# Fitting a nanobody to a DivIVA domain-containing protein

One aspartate stood out on the target's surface. It sat on a helix, beside a hydrophobic patch, and the second binding loop of our starting nanobody gathered around it with hydrogen bonds. The target was a DivIVA domain-containing protein from a Candidatus Moranbacteria bacterium, or possibly one domain of it.

Target sequence: MMTYDIDPNRSFEQNIFFEVKRRAHEQGVTDLNEYLDLVTEVIAEKLDDGVLTKHDDLTQLRSDLEHRFSELGDVTDEY

Starting nanobody: QVQLQESGGGLVQAGGSLRLSCTASGRTIGILSMGWFRQAPGKEREFVATVGWYSGSTDYADSVKGRFTISRDNAKNTVYLQMNSLKPEDTAVYYCAAGVLNLDSPDNFDVYWGQGTQVTVSS

Every structure and every effect on binding here came from a computer's assessment of the interface, and none was measured. Numbering runs sequentially along each chain and follows no antibody scheme.

That aspartate was Asp48, and the binder's Trp53, Tyr54 and Ser55 held it from CDR2. In CDR1, Arg27 formed a salt bridge with target Asp37, while Ile29 and Leu32 lay along the helix. CDR3 brought Leu101, Leu103, Asn108 and Phe109 to the area around target Ile43, Leu47 and Leu58, and paired Asp104 with target Arg62. A script chose the replacements, all in the binder, and made each design from the best design so far.

## p.Arg27Ser/p.Leu101Phe

Predicted binding after p.Arg27Ser/p.Leu101Phe was worse than that of the starting design. Serine could not reproduce the salt bridge to target Asp37, and phenylalanine may have crowded the spot where leucine met target Ile43, Ala44 and Leu47. No reliable structure emerged, and either replacement could have been responsible.

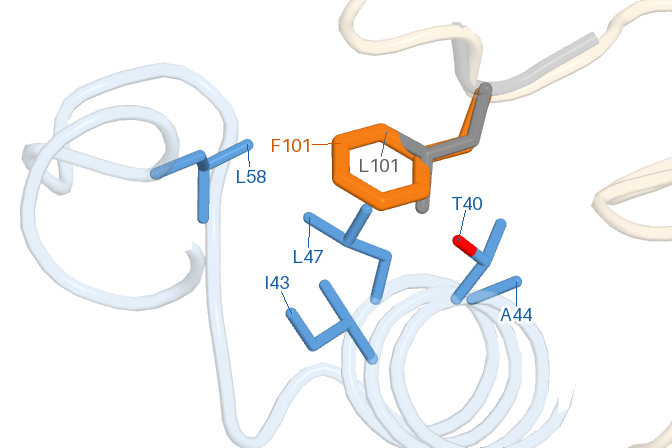
Here is p.Leu101Phe by target Ile43, Ala44 and Leu47, with the old side chain gray, the new one orange and target residues blue. Throughout, dashed lines are the polar contacts of just the one model drawn; only those that persist from model to model count as bonds in the text.

## p.Gly30Arg/p.Leu103Ile

Relative to the starting design, p.Gly30Arg/p.Leu103Ile made the predicted interaction far weaker. Gly30 in CDR1 had only grazed target Thr40 and Ala44, and Leu103 had rested on target Thr40 and Arg62. The variant could not be placed with confidence. Perhaps arginine lacked room, or isoleucine's branch near the backbone fitted CDR3 poorly.

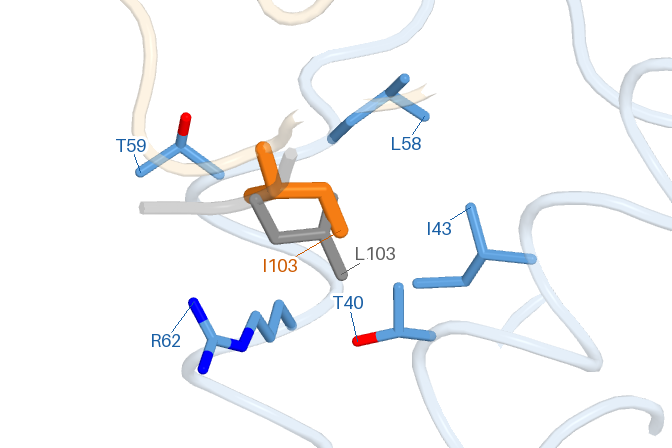
The replacement p.Leu103Ile appears with target Thr40, Leu58 and Arg62.

## p.Ile29Leu/p.Tyr54Gln

With p.Ile29Leu/p.Tyr54Gln introduced, the computed affinity fell sharply. Ile29 had leaned on target Asp37 and Thr40, while Tyr54 had covered target Ala44, Glu45 and Asp48. Losing that broad ring was a plausible cost, but the new arrangement was uncertain and the replacements were not separated.

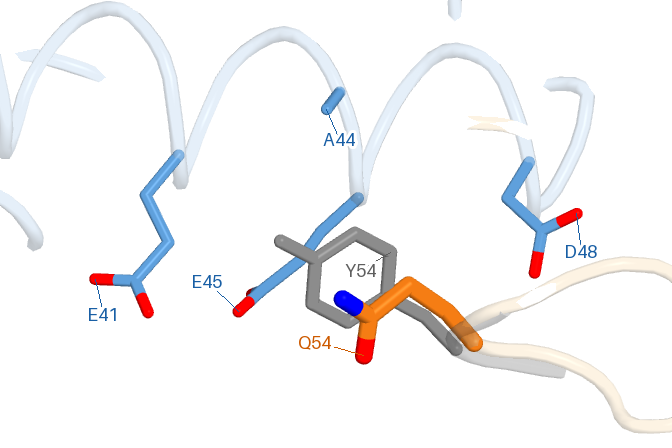
This view shows p.Tyr54Gln near target Ala44, Glu45 and Asp48.

## p.Asn108Ser

For p.Asn108Ser, the direction of predicted binding was downward. Asn108 in CDR3 had touched target Leu58 and hydrogen-bonded to target Thr59. Serine may have been too short to do the same, though there was no dependable structure to check. The starting design remained the best design so far.

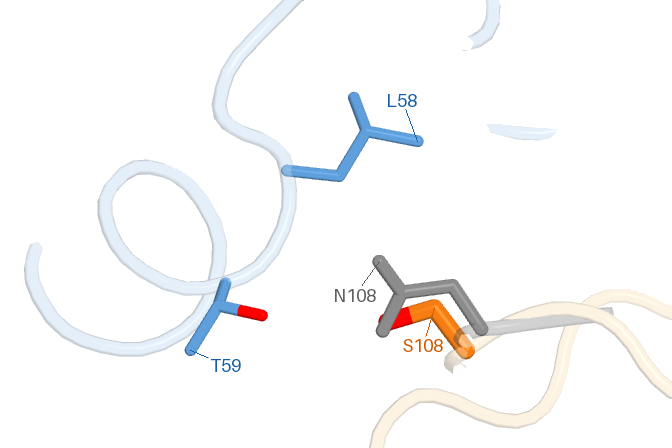
Target Leu58 and Thr59 are drawn beside p.Asn108Ser.

## p.Leu32Phe/p.Tyr54Arg

Within the binding loops, p.Leu32Phe/p.Tyr54Arg was predicted to disfavor binding. Leu32 had sat against target Ala44 and Leu47, and Tyr54 against the neighboring acidic stretch. Arginine might seem a natural partner for target Glu45 and Asp48, but the tyrosine ring went with that exchange, and position 32 grew bulkier too. With no trustworthy complex, the cause stayed open.

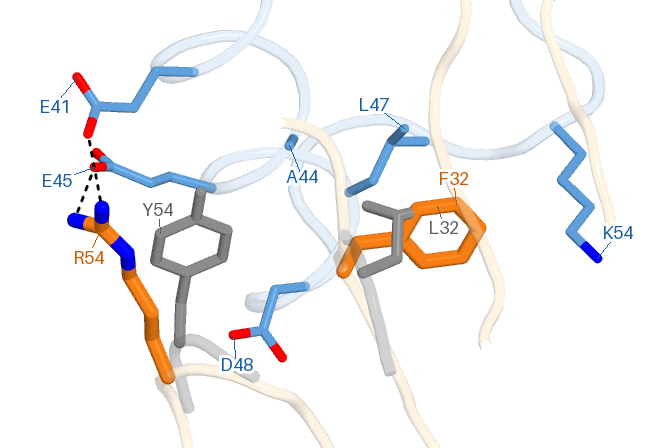
The pair p.Leu32Phe/p.Tyr54Arg is shown with target Ala44, Glu45, Leu47 and Asp48.

## p.Ser55Thr/p.Leu103Phe

The p.Ser55Thr/p.Leu103Phe variant's predicted affinity increased. Thr55 kept serine's hydrogen bonds to target Asp48 and, with its extra methyl group, added packing against Asp48 and Asp49. Phe103 retained target Thr40 and Arg62 and also reached Ile43 and Leu58.

Elsewhere, binder Asp104 lost its salt bridge and Asn108 its contact with target Leu58. The broader packing apparently outweighed those losses, although neither replacement could be credited alone. Both were carried forward in the new best design so far.

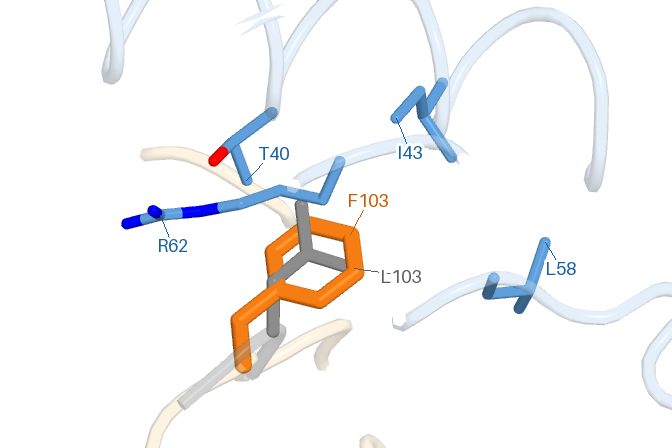
Here p.Leu103Phe sits among target Thr40, Ile43, Leu58 and Arg62.

## p.Phe103Pro

Modelled binding after p.Phe103Pro was far worse than that of the best design so far. Proline removed the ring that had spanned target Thr40, Ile43, Leu58 and Arg62, and its rigid backbone may also have bent CDR3. No convincing binding geometry was found.

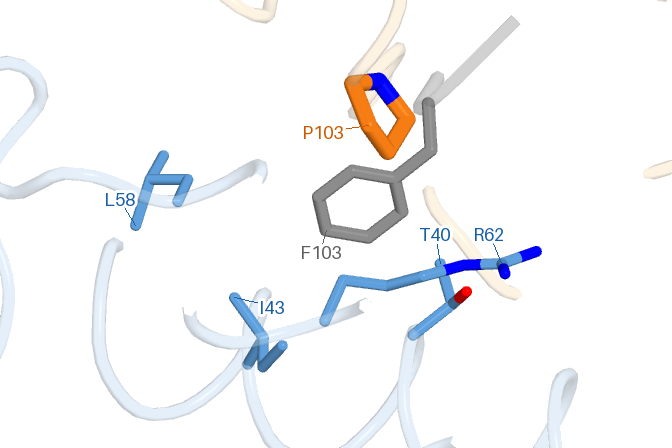
The p.Phe103Pro variant is laid onto the earlier design's pose, beside target Thr40, Ile43, Leu58 and Arg62.

## p.Ile29Val/p.Asn108Ser

Relative to the best design so far, p.Ile29Val/p.Asn108Ser made the computed interaction much weaker. Val29 still met target Asp37 and Thr40, but Ser108 gave up the hydrogen bond to target Thr59 and only brushed Leu58. Binder Trp53 also lost its backbone hydrogen bond to target Asp48, and Leu101 a contact with target Thr40. Serine was the likelier culprit, having already fared poorly alone.

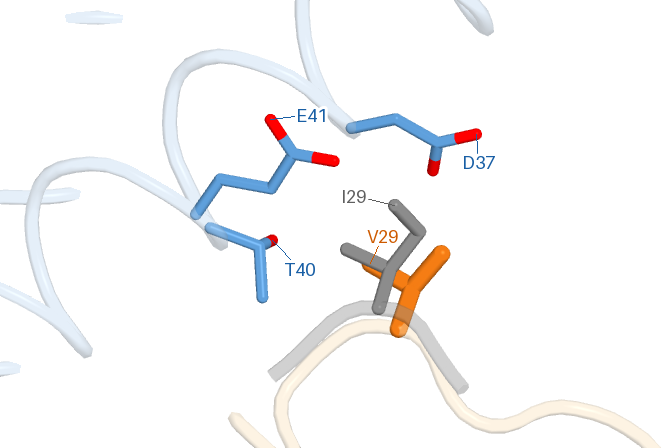
This close-up shows p.Ile29Val with target Asp37, Thr40 and Glu41.

## p.Ile29Val/p.Asn108Leu

With p.Ile29Val/p.Asn108Leu introduced, the predicted affinity rose. Val29 again kept isoleucine's contacts, while Leu108 traded the hydrogen bond to target Thr59 for packing on target Leu58. This design differed from the previous one only at position 108, so leucine clearly outdid serine there, probably by offering a hydrophobic partner to a hydrophobic residue. Valine's own contribution was unknown, and both replacements were kept.

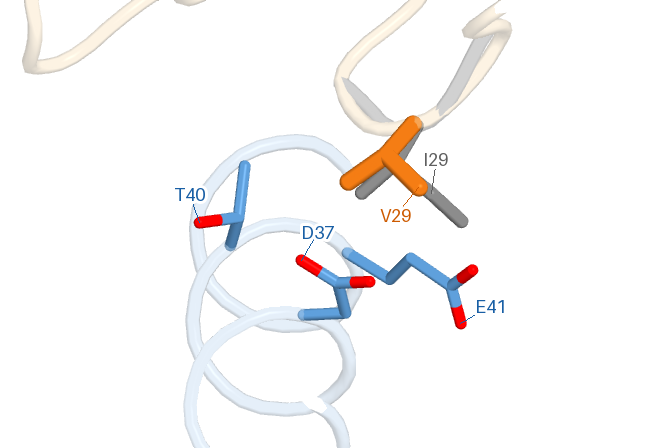
Target Asp37, Thr40 and Glu41 are drawn around p.Ile29Val.

## p.Leu101Ile/p.Leu108Thr

For p.Leu101Ile/p.Leu108Thr, predicted binding moved steeply downward. Leu101 had nestled among target Thr40, Ile43, Ala44 and Leu47, which isoleucine merely skimmed. Thr108 let go of target Leu58 and scarcely reached Thr59. Both new side chains branch next to the backbone, and they seemed to lack leucine's reach.

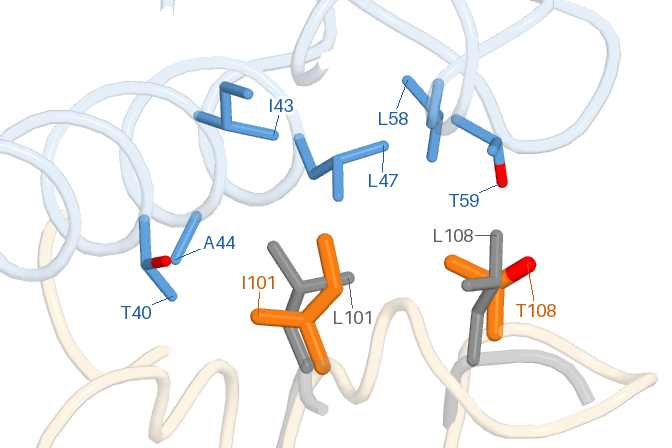
The pair p.Leu101Ile/p.Leu108Thr appears with target Ile43, Leu47, Leu58 and Thr59.

## p.Leu32Asp/p.Tyr54Arg

At the interface, p.Leu32Asp/p.Tyr54Arg strongly disfavored modelled binding. Asp32 replaced packing on target Ala44 and Leu47 with a negative charge close to target Asp48, where repulsion would be expected. Arg54 did form a salt bridge with Asp48, but the hydrogen bonds from binder Trp53 and Thr55 disappeared, as did the backbone bond at position 54. New contacts from Val29 to target Glu41 and Phe103 to target Thr59 did not compensate.

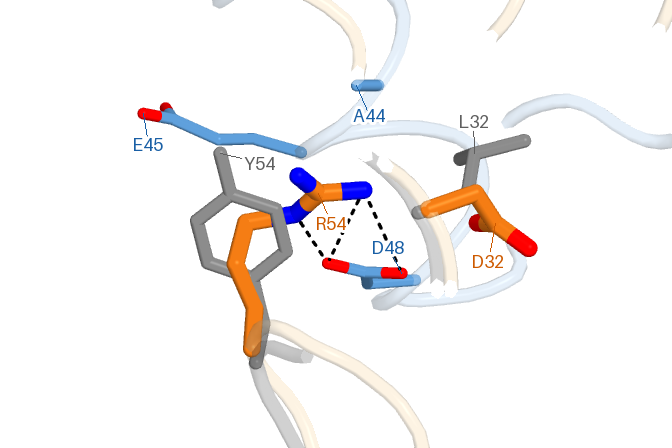
The old binder is laid onto the new pose to show p.Leu32Asp/p.Tyr54Arg by target Ala44, Glu45 and Asp48.

## p.Trp53Arg/p.Leu101Phe

The p.Trp53Arg/p.Leu101Phe variant's computed affinity decreased greatly. Trp53 had made a backbone hydrogen bond to target Asp48, and Leu101 had fitted against the helix. As before, a design containing Phe101 gave no reliable structure. That hinted at too little room for a ring, but phenylalanine was never tried there alone.

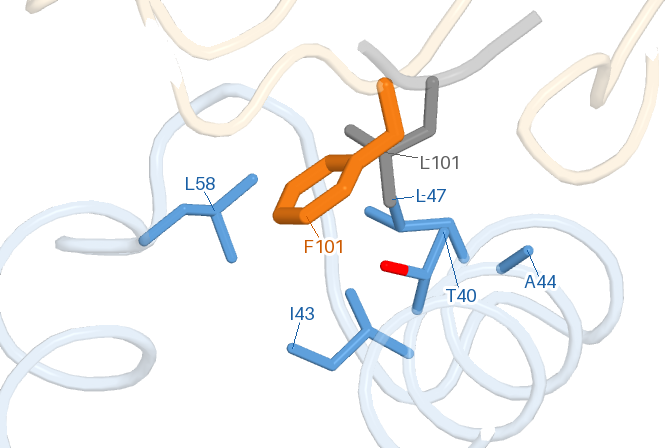
Here p.Leu101Phe is seen with target Thr40, Ile43, Ala44 and Leu47.

## p.Leu32Phe/p.Gly52Ser

Predicted binding after p.Leu32Phe/p.Gly52Ser was much worse than that of the best design so far. In CDR2, Ser52 gained a hydrogen bond to target Asp48, which glycine had hardly touched. Phe32, however, lost leucine's packing on target Ala44 and Leu47, while binder Leu101 left target Thr40 and Phe109 left target Leu58. The larger residues may have shifted how the binder sat.

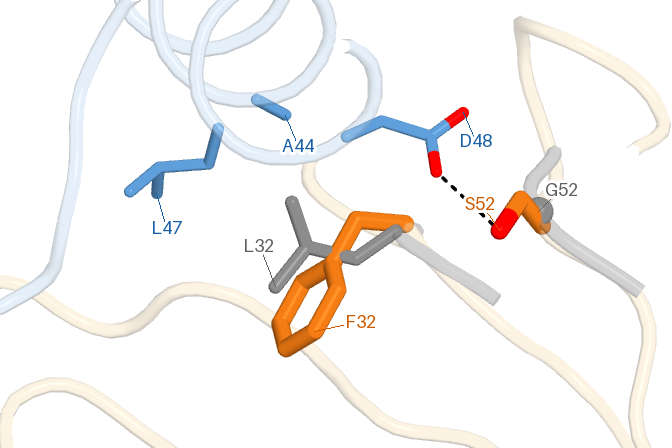
This view places p.Leu32Phe/p.Gly52Ser beside target Ala44, Leu47 and Asp48.

## p.Gly52Ser

Relative to the best design so far, p.Gly52Ser alone made the predicted interaction weaker. This time serine, like glycine, only grazed target Asp48, and binder Trp53 and Thr55 each lost a hydrogen bond to it. Leu101 again slipped from target Thr40. Glycine's small size or flexibility probably helped the loop settle around the aspartate.

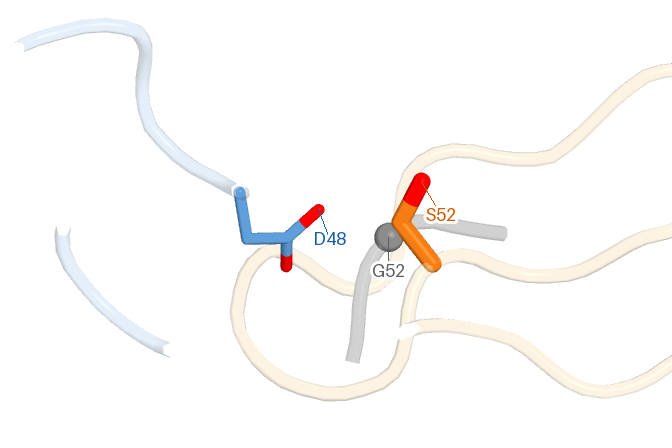
Target Asp48 is shown next to p.Gly52Ser.

## p.Phe109Tyr

With p.Phe109Tyr introduced, the modelled affinity fell a long way. Phe109 in CDR3 had lain against target Leu47, Lys54 and Leu58, whereas tyrosine found no lasting contact. The only chemical difference was a hydroxyl group, which may have been costly to bury on this largely nonpolar surface.

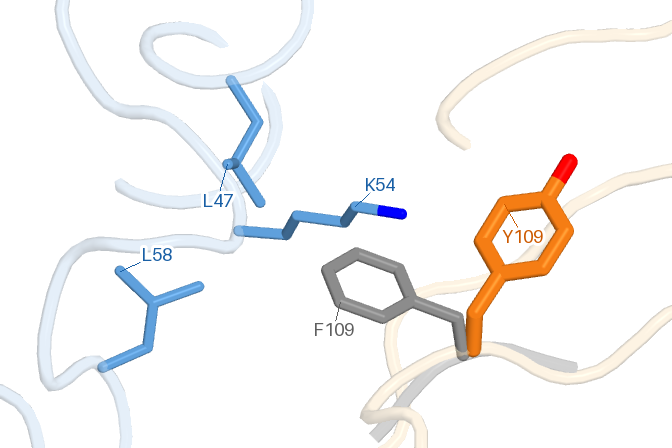
The replacement p.Phe109Tyr is drawn with target Leu47, Lys54 and Leu58.

## p.Gly52Asn/p.Leu101Lys

For p.Gly52Asn/p.Leu101Lys, expected binding went sharply downward. Asparagine added bulk near target Asp48, and lysine put a charge where leucine had met target Ile43 and Leu47. Either could have been disruptive, but the complex was too uncertain to tell.

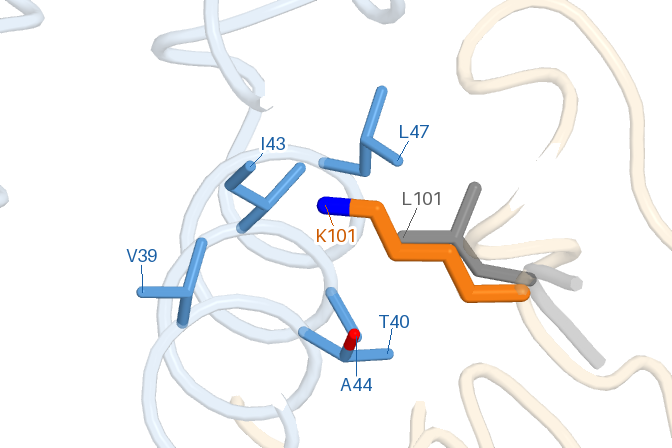
The variant is laid onto the earlier design's pose to show p.Leu101Lys near target Thr40, Ile43, Ala44 and Leu47.

## p.Phe103Met/p.Phe109Tyr

Within CDR3, p.Phe103Met/p.Phe109Tyr was predicted to disfavor binding heavily. Both phenylalanines had pressed on target Leu58, and without them no clear placement emerged. Since Tyr109 alone had produced a large drop, this said little about methionine.

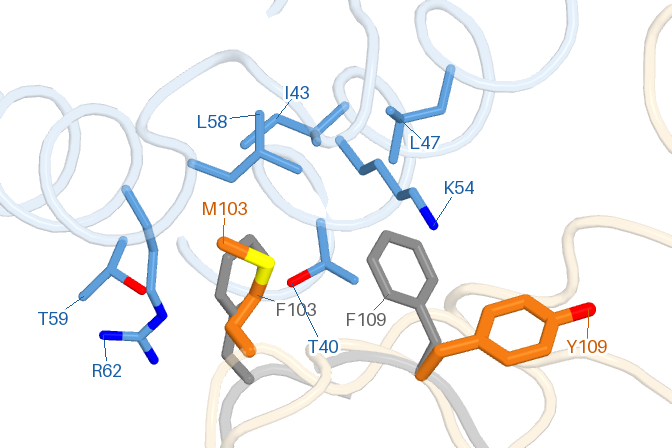
The pair p.Phe103Met/p.Phe109Tyr appears among target Ile43, Leu47, Lys54, Leu58 and Arg62.

## p.Gly30His

The p.Gly30His variant's predicted affinity decreased steeply. Where glycine had made only glancing contact, histidine packed against target Asp37, Thr40 and Glu41. Yet binder Arg27 lost its salt bridge to Asp37, and Val29 its hold on Asp37 and Thr40. Histidine seemed to have gained its contacts by displacing its CDR1 neighbors.

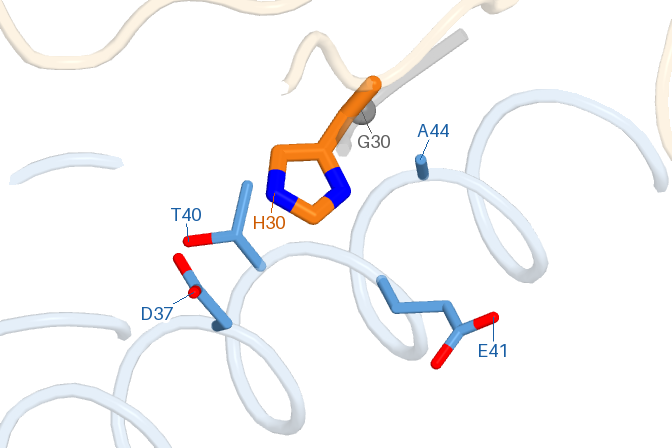
Here is p.Gly30His with target Asp37, Thr40, Glu41 and Ala44.

## p.Leu32Ile

Predicted binding after p.Leu32Ile was better than that of the best design so far. Isoleucine preserved the CDR1 contacts with target Ala44 and Leu47 and added one with Asp48. With size and hydrophobicity essentially unchanged, the different branching presumably fitted the helix more closely. This replacement was kept.

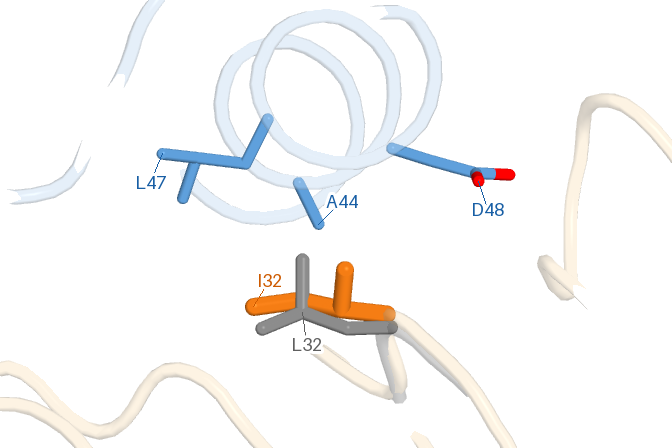
This close-up shows p.Leu32Ile against target Ala44, Leu47 and Asp48.

## p.Ile29Val/p.Leu32Ile/p.Ser55Thr/p.Leu103Phe/p.Asn108Leu

Together, these replacements made the best design overall. Its interface was modelled with confidence, and its predicted binding was far better than at the start.

Final nanobody: QVQLQESGGGLVQAGGSLRLSCTASGRTVGIISMGWFRQAPGKEREFVATVGWYTGSTDYADSVKGRFTISRDNAKNTVYLQMNSLKPEDTAVYYCAAGVLNFDSPDLFDVYWGQGTQVTVSS

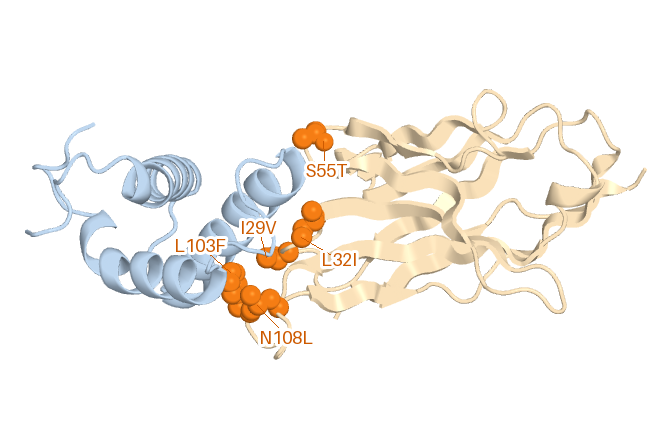
The whole final complex is shown with the target pale blue, the binder pale orange and the side chains that differ from the start as orange spheres.

So what did this target want from a binder? Around target Asp48, the predictions favored an intact set of hydrogen bonds from binder Trp53, Tyr54 and Thr55, with glycine at position 52. Along the helix, they favored a CDR1 with Arg27 paired to target Asp37, a branched hydrophobic residue such as valine at 29, glycine at 30 and isoleucine at 32. Over target Ile43, Leu47 and Leu58, they favored a hydrophobic CDR3, with leucines at 101 and 108 and phenylalanines at 103 and 109.

They argued against enlarging either glycine, and against proline at 103, serine at 108 or tyrosine at 109. Less directly, since the evidence came from paired replacements, they also discouraged charges or rings at 32 and 101 and the loss of the ring at 54. Above all, the predictions favored closer packing that left the hydrogen bonds around the target's aspartate in place.